Biochemist: Which surface does this minibinder cover? The target is a tail fiber adhesin protein from an unclassified Ounavirinae phage, and the binder has 88 residues.

Target sequence: MAIGSGWVGSSAVSETGQRWMSAARTTVRLSASGWMSELIGKSKADAIMTVGKYTNGALTALGYIAGGQTATGSLTGTIGGYRVDNLSTATLGGQYPAATMVLSTMPNKNWVLNIDGTNFTFTPTFSSGKLYQYDCTNPTGLINLLNPRVGKQIPILVVS

Starting binder: MKKKLRKLFKLFLRLMFFMNLHAKDDDDDDDFSDFDFDDEDFKSLLELMEEYGIDPDEFKRLYKKGDYKALYDFLLDLMMSIVKKEKQ

In silico complex, binder last:
Amino acid sequence: MAIGSGWVGSSAVSETGQRWMSAARTTVRLSASGWMSELIGKSKADAIMTVGKYTNGALTALGYIAGGQTATGSLTGTIGGYRVDNLSTATLGGQYPAATMVLSTMPNKNWVLNIDGTNFTFTPTFSSGKLYQYDCTNPTGLINLLNPRVGKQIPILVVS
Amino acid sequence: MKKKLRKLFKLFLRLMFFMNLHAKDDDDDDDFSDFDFDDEDFKSLLELMEEYGIDPDEFKRLYKKGDYKALYDFLLDLMMSIVKKEKQ
Repeated sequence: MAIGSGWVGSSAVSETGQRWMSAARTTVRLSASGWMSELIGKSKADAIMTVGKYTNGALTALGYIAGGQTATGSLTGTIGGYRVDNLSTATLGGQYPAATMVLSTMPNKNWVLNIDGTNFTFTPTFSSGKLYQYDCTNPTGLINLLNPRVGKQIPILVVS
Repeated sequence: MKKKLRKLFKLFLRLMFFMNLHAKDDDDDDDFSDFDFDDEDFKSLLELMEEYGIDPDEFKRLYKKGDYKALYDFLLDLMMSIVKKEKQ
């Protein structure tokens, strides 16, 4: 639940579990100081992504890719307590949409993530070596969400 | 043809993710030495290369050598060539 616009102080404590303004702000990834009105519309997030865009010829990627020559975006926080090495989409020549999450290990479960207000399901699809990969069941939907958000910070919550 | 290119793209993305993980590791390649295409995927890649007149021996050499950067570049070039030819 996002922090409401009405009684912000009470809503901020309910959403963040914090009684101090600086702690409430940092719980939703704002700076420690600032106006209480900046809490409006924020929610506690498991991770915050700064949406990147990478292109190389016909290859286009959106989201967060850690490390290597295709690195783009950034992400703070965790998914289910696990480090995130990739949460991104890709197309080739505007076709073959793919959306992928790579975690530091692979619990045998589906993930439902709320990414800036929309739910997406990730299912385990590959595990070899240290590559622990989940694929999104709606990659086009995630591409459509990420495209207008390049350069912006978006919240991610684990729903289940 | 779309099915084969989709499979190639999927395998390419898997290699890309593997390389990104490998780039963070200062060790030699022991922890990441088990990157592997299964037999069906490998066969599909070879068939695609022959269909487009691409020498599969260079791909086989790079794969056996474990030169993942060169393998990545090879597959990217292959995909770009296929996309370009399909538009003509």

Structural biologist: It covers a set of strands and their flanking loops. Binder helix 1 runs from the target's L92 and Y96, past A90 and V102, to D85. Helix 4 lies by target A58 and L92, and an acidic binder loop meets target K130. Every structure and binding change here is computed from predicted interfaces, not measured.

Biochemist: In the first round, would F17H/M80V hurt how this binder sticks to the target?

Structural biologist: No, no real effect is predicted. Binder F17 rests against target N86, T100, V102, L131 and Q133. Histidine keeps only T100 and L131 but hydrogen-bonds to T100, which may compensate. In helix 4, M80 lies on target G57 and A58, while the shorter valine just grazes A58. The starting design remains the parent, the best so far, on which the next swaps are made.

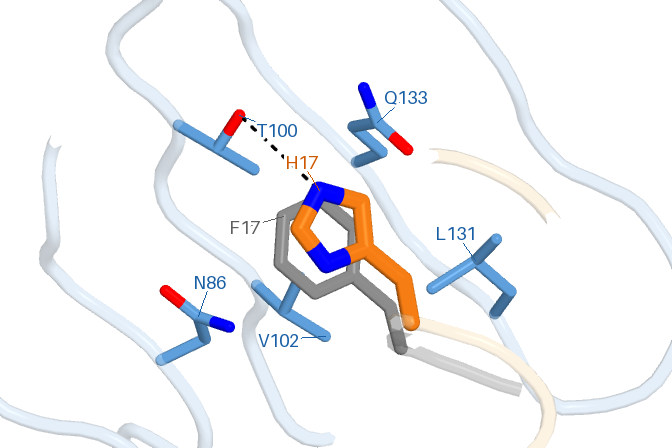
F17H, with the old side chain gray, the new one orange, and target N86, T100, V102, L131 and Q133 blue. Only one of the repeated predictions is pictured each time, with dashes for its possible hydrogen bonds; the text follows the consensus of the predictions, so the two can differ.

Biochemist: Describe the predicted binding consequence of L76T/V83W.

Structural biologist: None. In helix 4, threonine gives up a faint contact with target N56. Tryptophan keeps valine's contact with target L92 and adds A58 and G93, but binder M80 loses its packing, so the changes may cancel. Neither swap is kept.

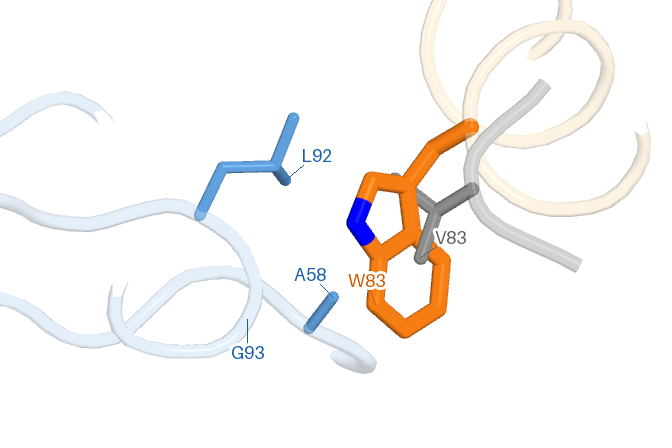
V83W beside target A58, L92 and G93.

Biochemist: What happens to binding when the binder carries F9Y/R14H?

Structural biologist: It is predicted to deteriorate sharply, so the parent stays. In helix 1, F9 nestles among target L59, A90, T91, L92 and Y96. Tyrosine keeps only the last two, hydrogen-bonding to the Y96 backbone. Binder R14 lies against target F126, whereas histidine meets Y132 and Q133, and the binder shifts. A hydroxyl may suit the largely nonpolar patch poorly, but either swap could be responsible.

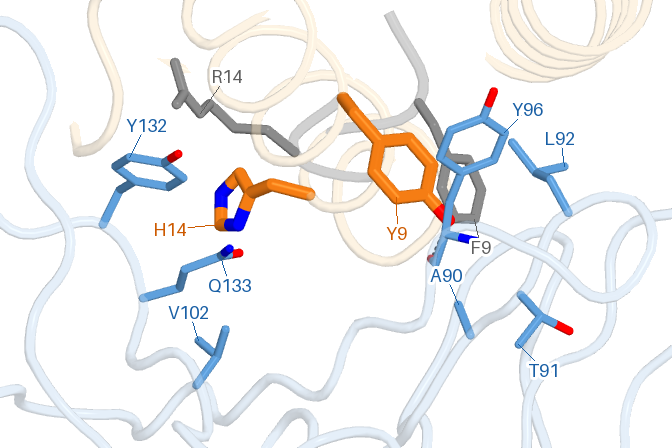
F9Y/R14H with target A90, T91, L92, Y96, Y132 and Q133.

Biochemist: Would K2Y/L21H hurt binding?

Structural biologist: Yes, it's predicted to hurt, and both are dropped. Near the binder's N terminus, tyrosine settles on target Y96, which lysine only brushes. Along helix 1, however, L21 contacts target D85 and L131, while histidine scarcely reaches D85 and K130. Losing that packing is a plausible cause.

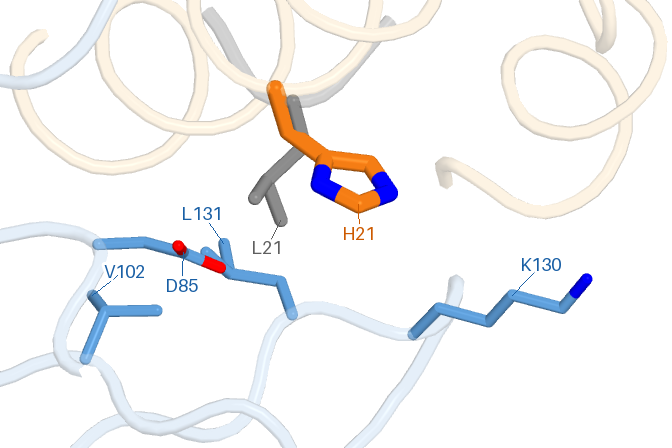
L21H near target D85, V102, K130 and L131.

Biochemist: What is the prediction for K2L/L21P?

Structural biologist: Decline. Leucine at binder position 2 stays marginal to target Y96. Proline loses L21's contacts and merely skims target G68. The binder shifts, and its R14 leaves target F126. Proline lacks the backbone hydrogen that helices rely on, so it may distort helix 1. The parent stands.

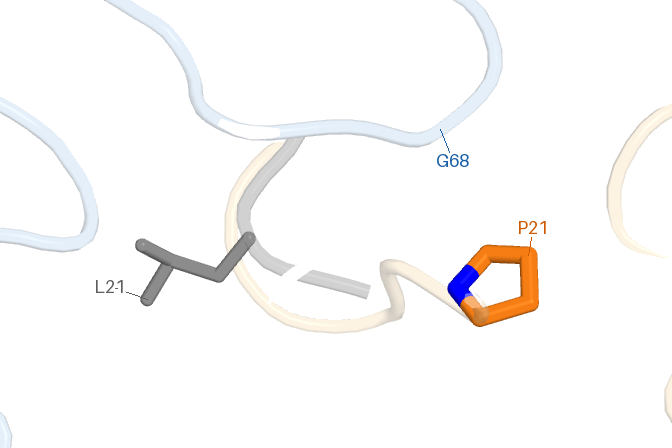
L21P near target G68, with the old binder laid onto the new pose.

Biochemist: What happens to binding with F9M/R14E?

Structural biologist: It is expected to deteriorate greatly, and the pair is discarded. The binder cannot be placed reliably, so there are no new contacts to interpret. Chemically, the swaps remove the ring that sits by target A90 and L92 and reverse the charge beside target F126, but their effects can't be separated.

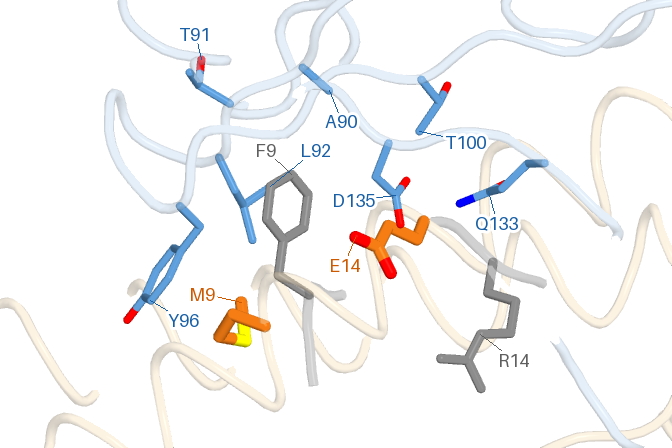
F9M/R14E with target A90, L92, Y96, T100, Q133 and D135.

Biochemist: Would L21K/K69R weaken the binder's hold?

Structural biologist: No, the prediction shows no real effect, so neither is kept. Lysine replaces leucine's packing with a salt bridge to target D85, though close to the positive target R83. In helix 4, arginine turns a glancing contact with target Q69 into a hydrogen bond. Perhaps binder position 21 needs to engage D85, as leucine and lysine do and histidine and proline hardly manage.

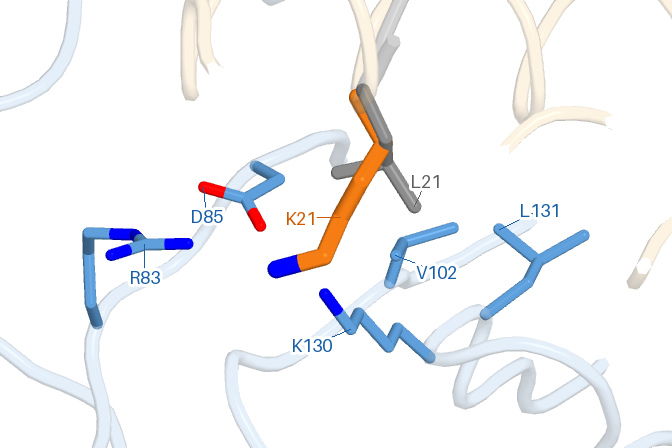
L21K among target R83, D85, V102, K130 and L131.

Biochemist: A verdict on the computed effect of K2R/M16T?

Structural biologist: None. Arginine, like lysine, only brushes target Y96. In helix 1, threonine loses most of methionine's contact with target T70, suggesting that this packing is dispensable. The parent is unchanged.

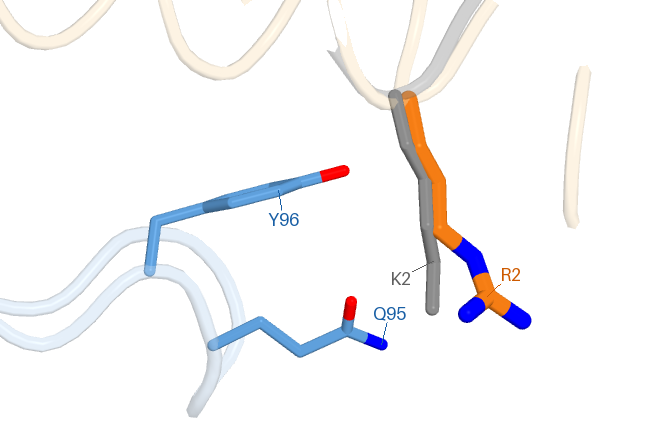
K2R beside target Q95 and Y96.

Biochemist: What happens with R6E alone?

Structural biologist: Predicted binding stays level, and the swap isn't adopted. Both side chains lean from helix 1 onto target Y96, so that contact seems indifferent to charge.

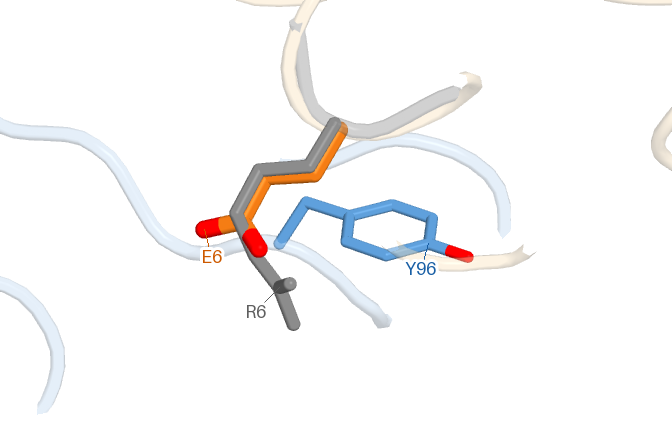
R6E beside target Y96.

Biochemist: Would D30Y hurt?

Structural biologist: No, it's modelled as making little difference. This loop aspartate has no lasting target contact. Tyrosine reaches target K130, but the added packing brings no evident benefit and isn't carried forward.

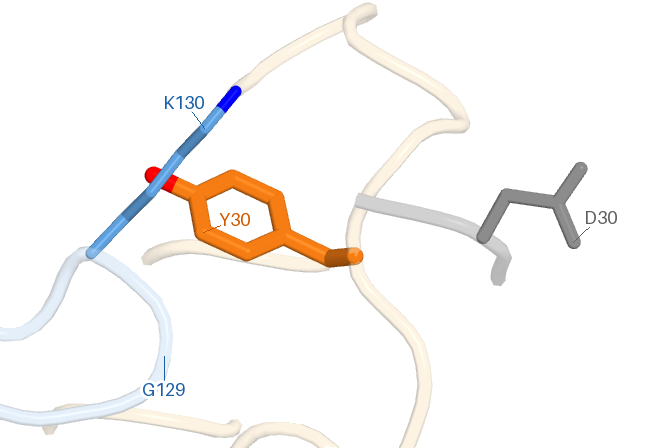
D30Y near target G129 and K130, with the old binder laid onto the new pose.

Biochemist: Describe the predicted consequence of L5V.

Structural biologist: Improvement. Early in helix 1, leucine touches target L92 and Y96, while valine touches only Y96. Meanwhile, binder E86 gains a hydrogen bond to that tyrosine. The smaller side chain may let helices 1 and 4 settle better around it, though the contacts don't establish that. This design becomes the parent.

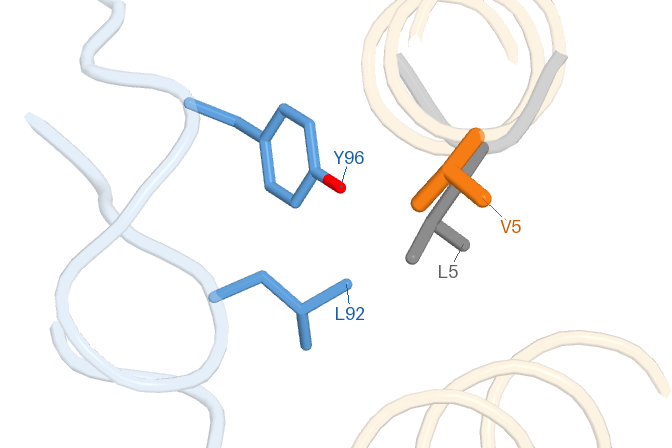
L5V with target L92 and Y96.

Biochemist: What happens when that parent carries R14H/F17H?

Structural biologist: Binding is predicted to deteriorate, so both are dropped. Binder position 14 again leaves target F126 for Y132. Binder H17 hydrogen-bonds to target N86 and T100 but loses most of phenylalanine's packing. Since F17H is tolerated in the first round, suspicion falls on R14H, although the partner swap and parent differ.

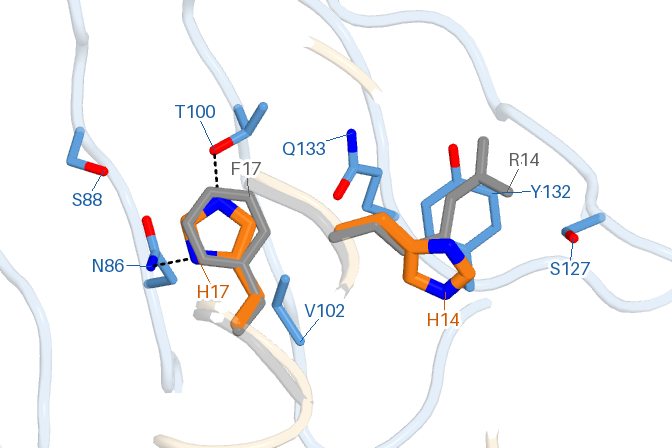
R14H/F17H with target N86, T100, V102, Y132 and Q133.

Biochemist: Would F9L/F12Y hurt how it sticks?

Structural biologist: Yes, it's predicted to hurt badly, and the parent stays. Leucine retains four of F9's partners but loses target L59, which binder position 12 touches with either ring. The binder shifts, breaking helix 1 contacts with target F126, T70 and N86. Phenylalanine's shape at position 9 may seat the helix, though the new hydroxyl at 12 could also matter.

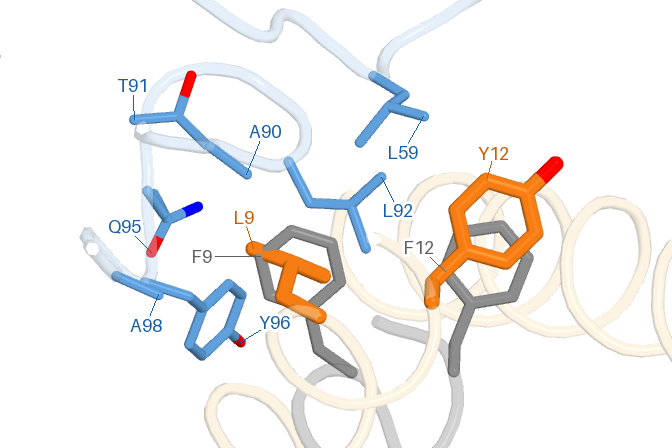
F9L/F12Y with target L59, A90, T91, L92 and Y96.

Biochemist: And the expected effect of D34N?

Structural biologist: None. The loop aspartate makes a backbone hydrogen bond with target S128 and rests on G129, while asparagine just grazes G129. Those contacts appear to contribute little, and the swap isn't kept.

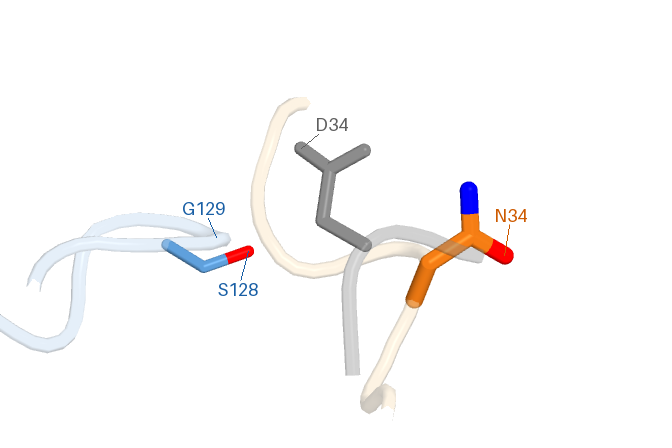
D34N beside target S128 and G129.

Biochemist: What happens to binding with K7R/D25Y?

Structural biologist: It is predicted to improve, and both swaps join L5V in the parent. Binder position 7 makes no stable target contact either way. At the far end of helix 1, D25 hardly reaches target K130, whereas tyrosine lies against target R83 and D85 and hydrogen-bonds to D85. Binder K24 loses its salt bridge to D85 but also escapes the like charge of R83. The tyrosine, adding a ring and removing a negative charge near D85, is the likelier contributor, though it isn't tested alone.

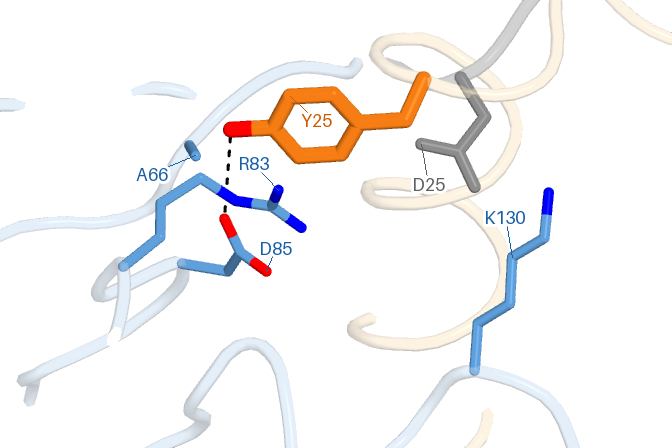
D25Y with target A66, R83, D85 and K130.

Biochemist: Would M80D hurt this parent?

Structural biologist: No, no real effect is expected. In helix 4, methionine's packing against target G57 and A58 gives way to a hydrogen bond with the A58 backbone. Together with the earlier valine, that suggests a tolerant position. The parent keeps methionine.

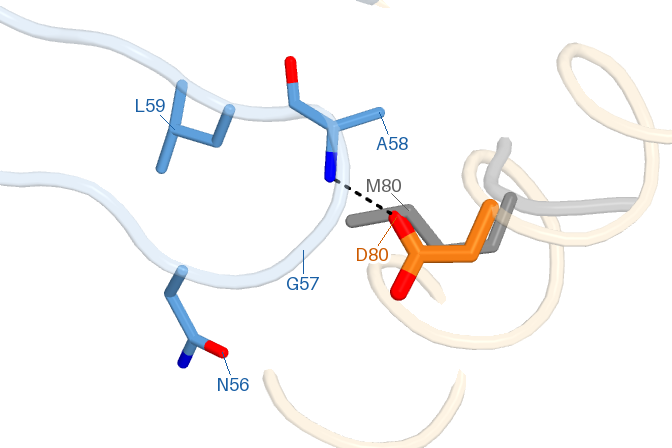
M80D near target N56, G57, A58 and L59.

Biochemist: How would you sum up the prediction for R6K/R14L?

Structural biologist: Decline, and a large one, so neither is kept. Lysine preserves the contact with target Y96, but leucine meets target Y132 instead of F126. Binder F17 and L21 both lose target L131. Since binder position 6 tolerates even glutamate, losing R14 is the likelier cause. Its long chain and flat charged tip may suit the F126 ring.

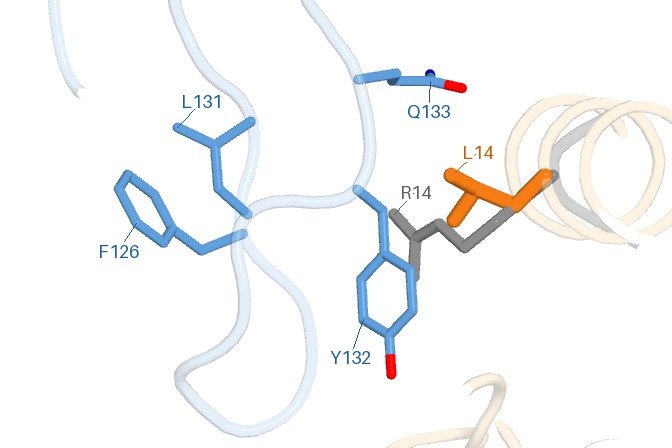
R14L with target F126, L131, Y132 and Q133.

Biochemist: What happens when the binder carries A23E?

Structural biologist: Modelled binding stays level. Glutamate extends from helix 1 onto target G68, which alanine only skims, but gains no charged partner. The parent is retained.

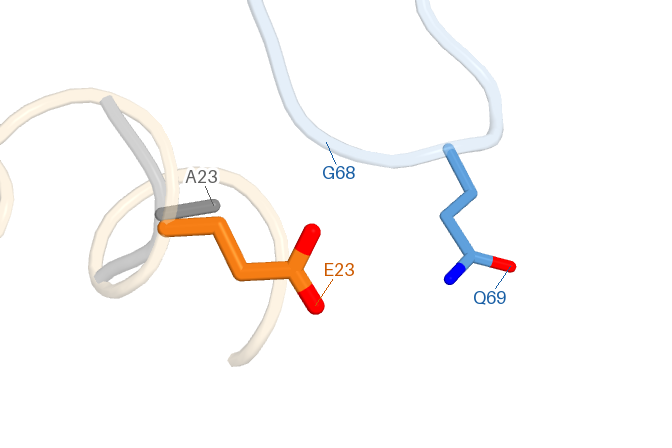
A23E beside target G68 and Q69.

Biochemist: Which design comes out best overall?

Structural biologist: The one carrying L5V/K7R/D25Y. It is predicted to bind better than the start, with a confidently modelled interface.

Final binder: MKKKVRRLFKLFLRLMFFMNLHAKYDDDDDDFSDFDFDDEDFKSLLELMEEYGIDPDEFKRLYKKGDYKALYDFLLDLMMSIVKKEKQ

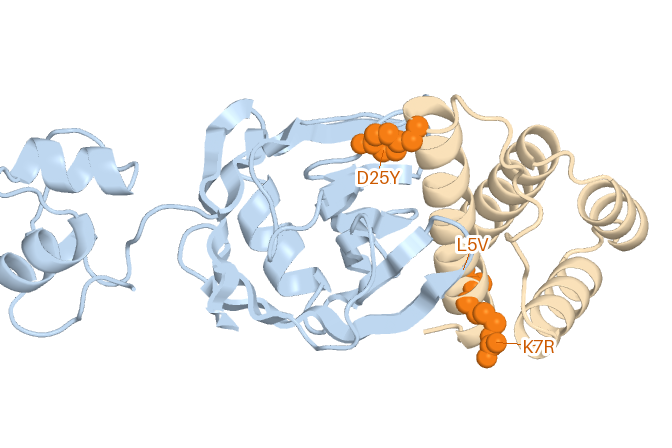
The final complex, with the target pale blue, the binder pale orange, and side chains that differ from the start as orange spheres.

Biochemist: So what does this target want from a binder?

Structural biologist: The predictions favor an interface carried by helix 1, with phenylalanine at 9 among target L59, A90 and L92, and arginine at 14 against target F126. Every round that changes either fares worse, though always with a second swap present. They also favor a small valine at binder position 5 beside target Y96, a side chain at 21 that engages target D85, and probably tyrosine at 25 against target R83 and D85. Binder F17 packs broadly, though histidine can be tolerated there.

The predictions argue against tyrosine, methionine or leucine at binder position 9, histidine, glutamate or leucine at 14, and histidine or proline at 21. Helix 4 and the acidic loop accept the swaps tried, but extra contacts there bring no clear computed gain.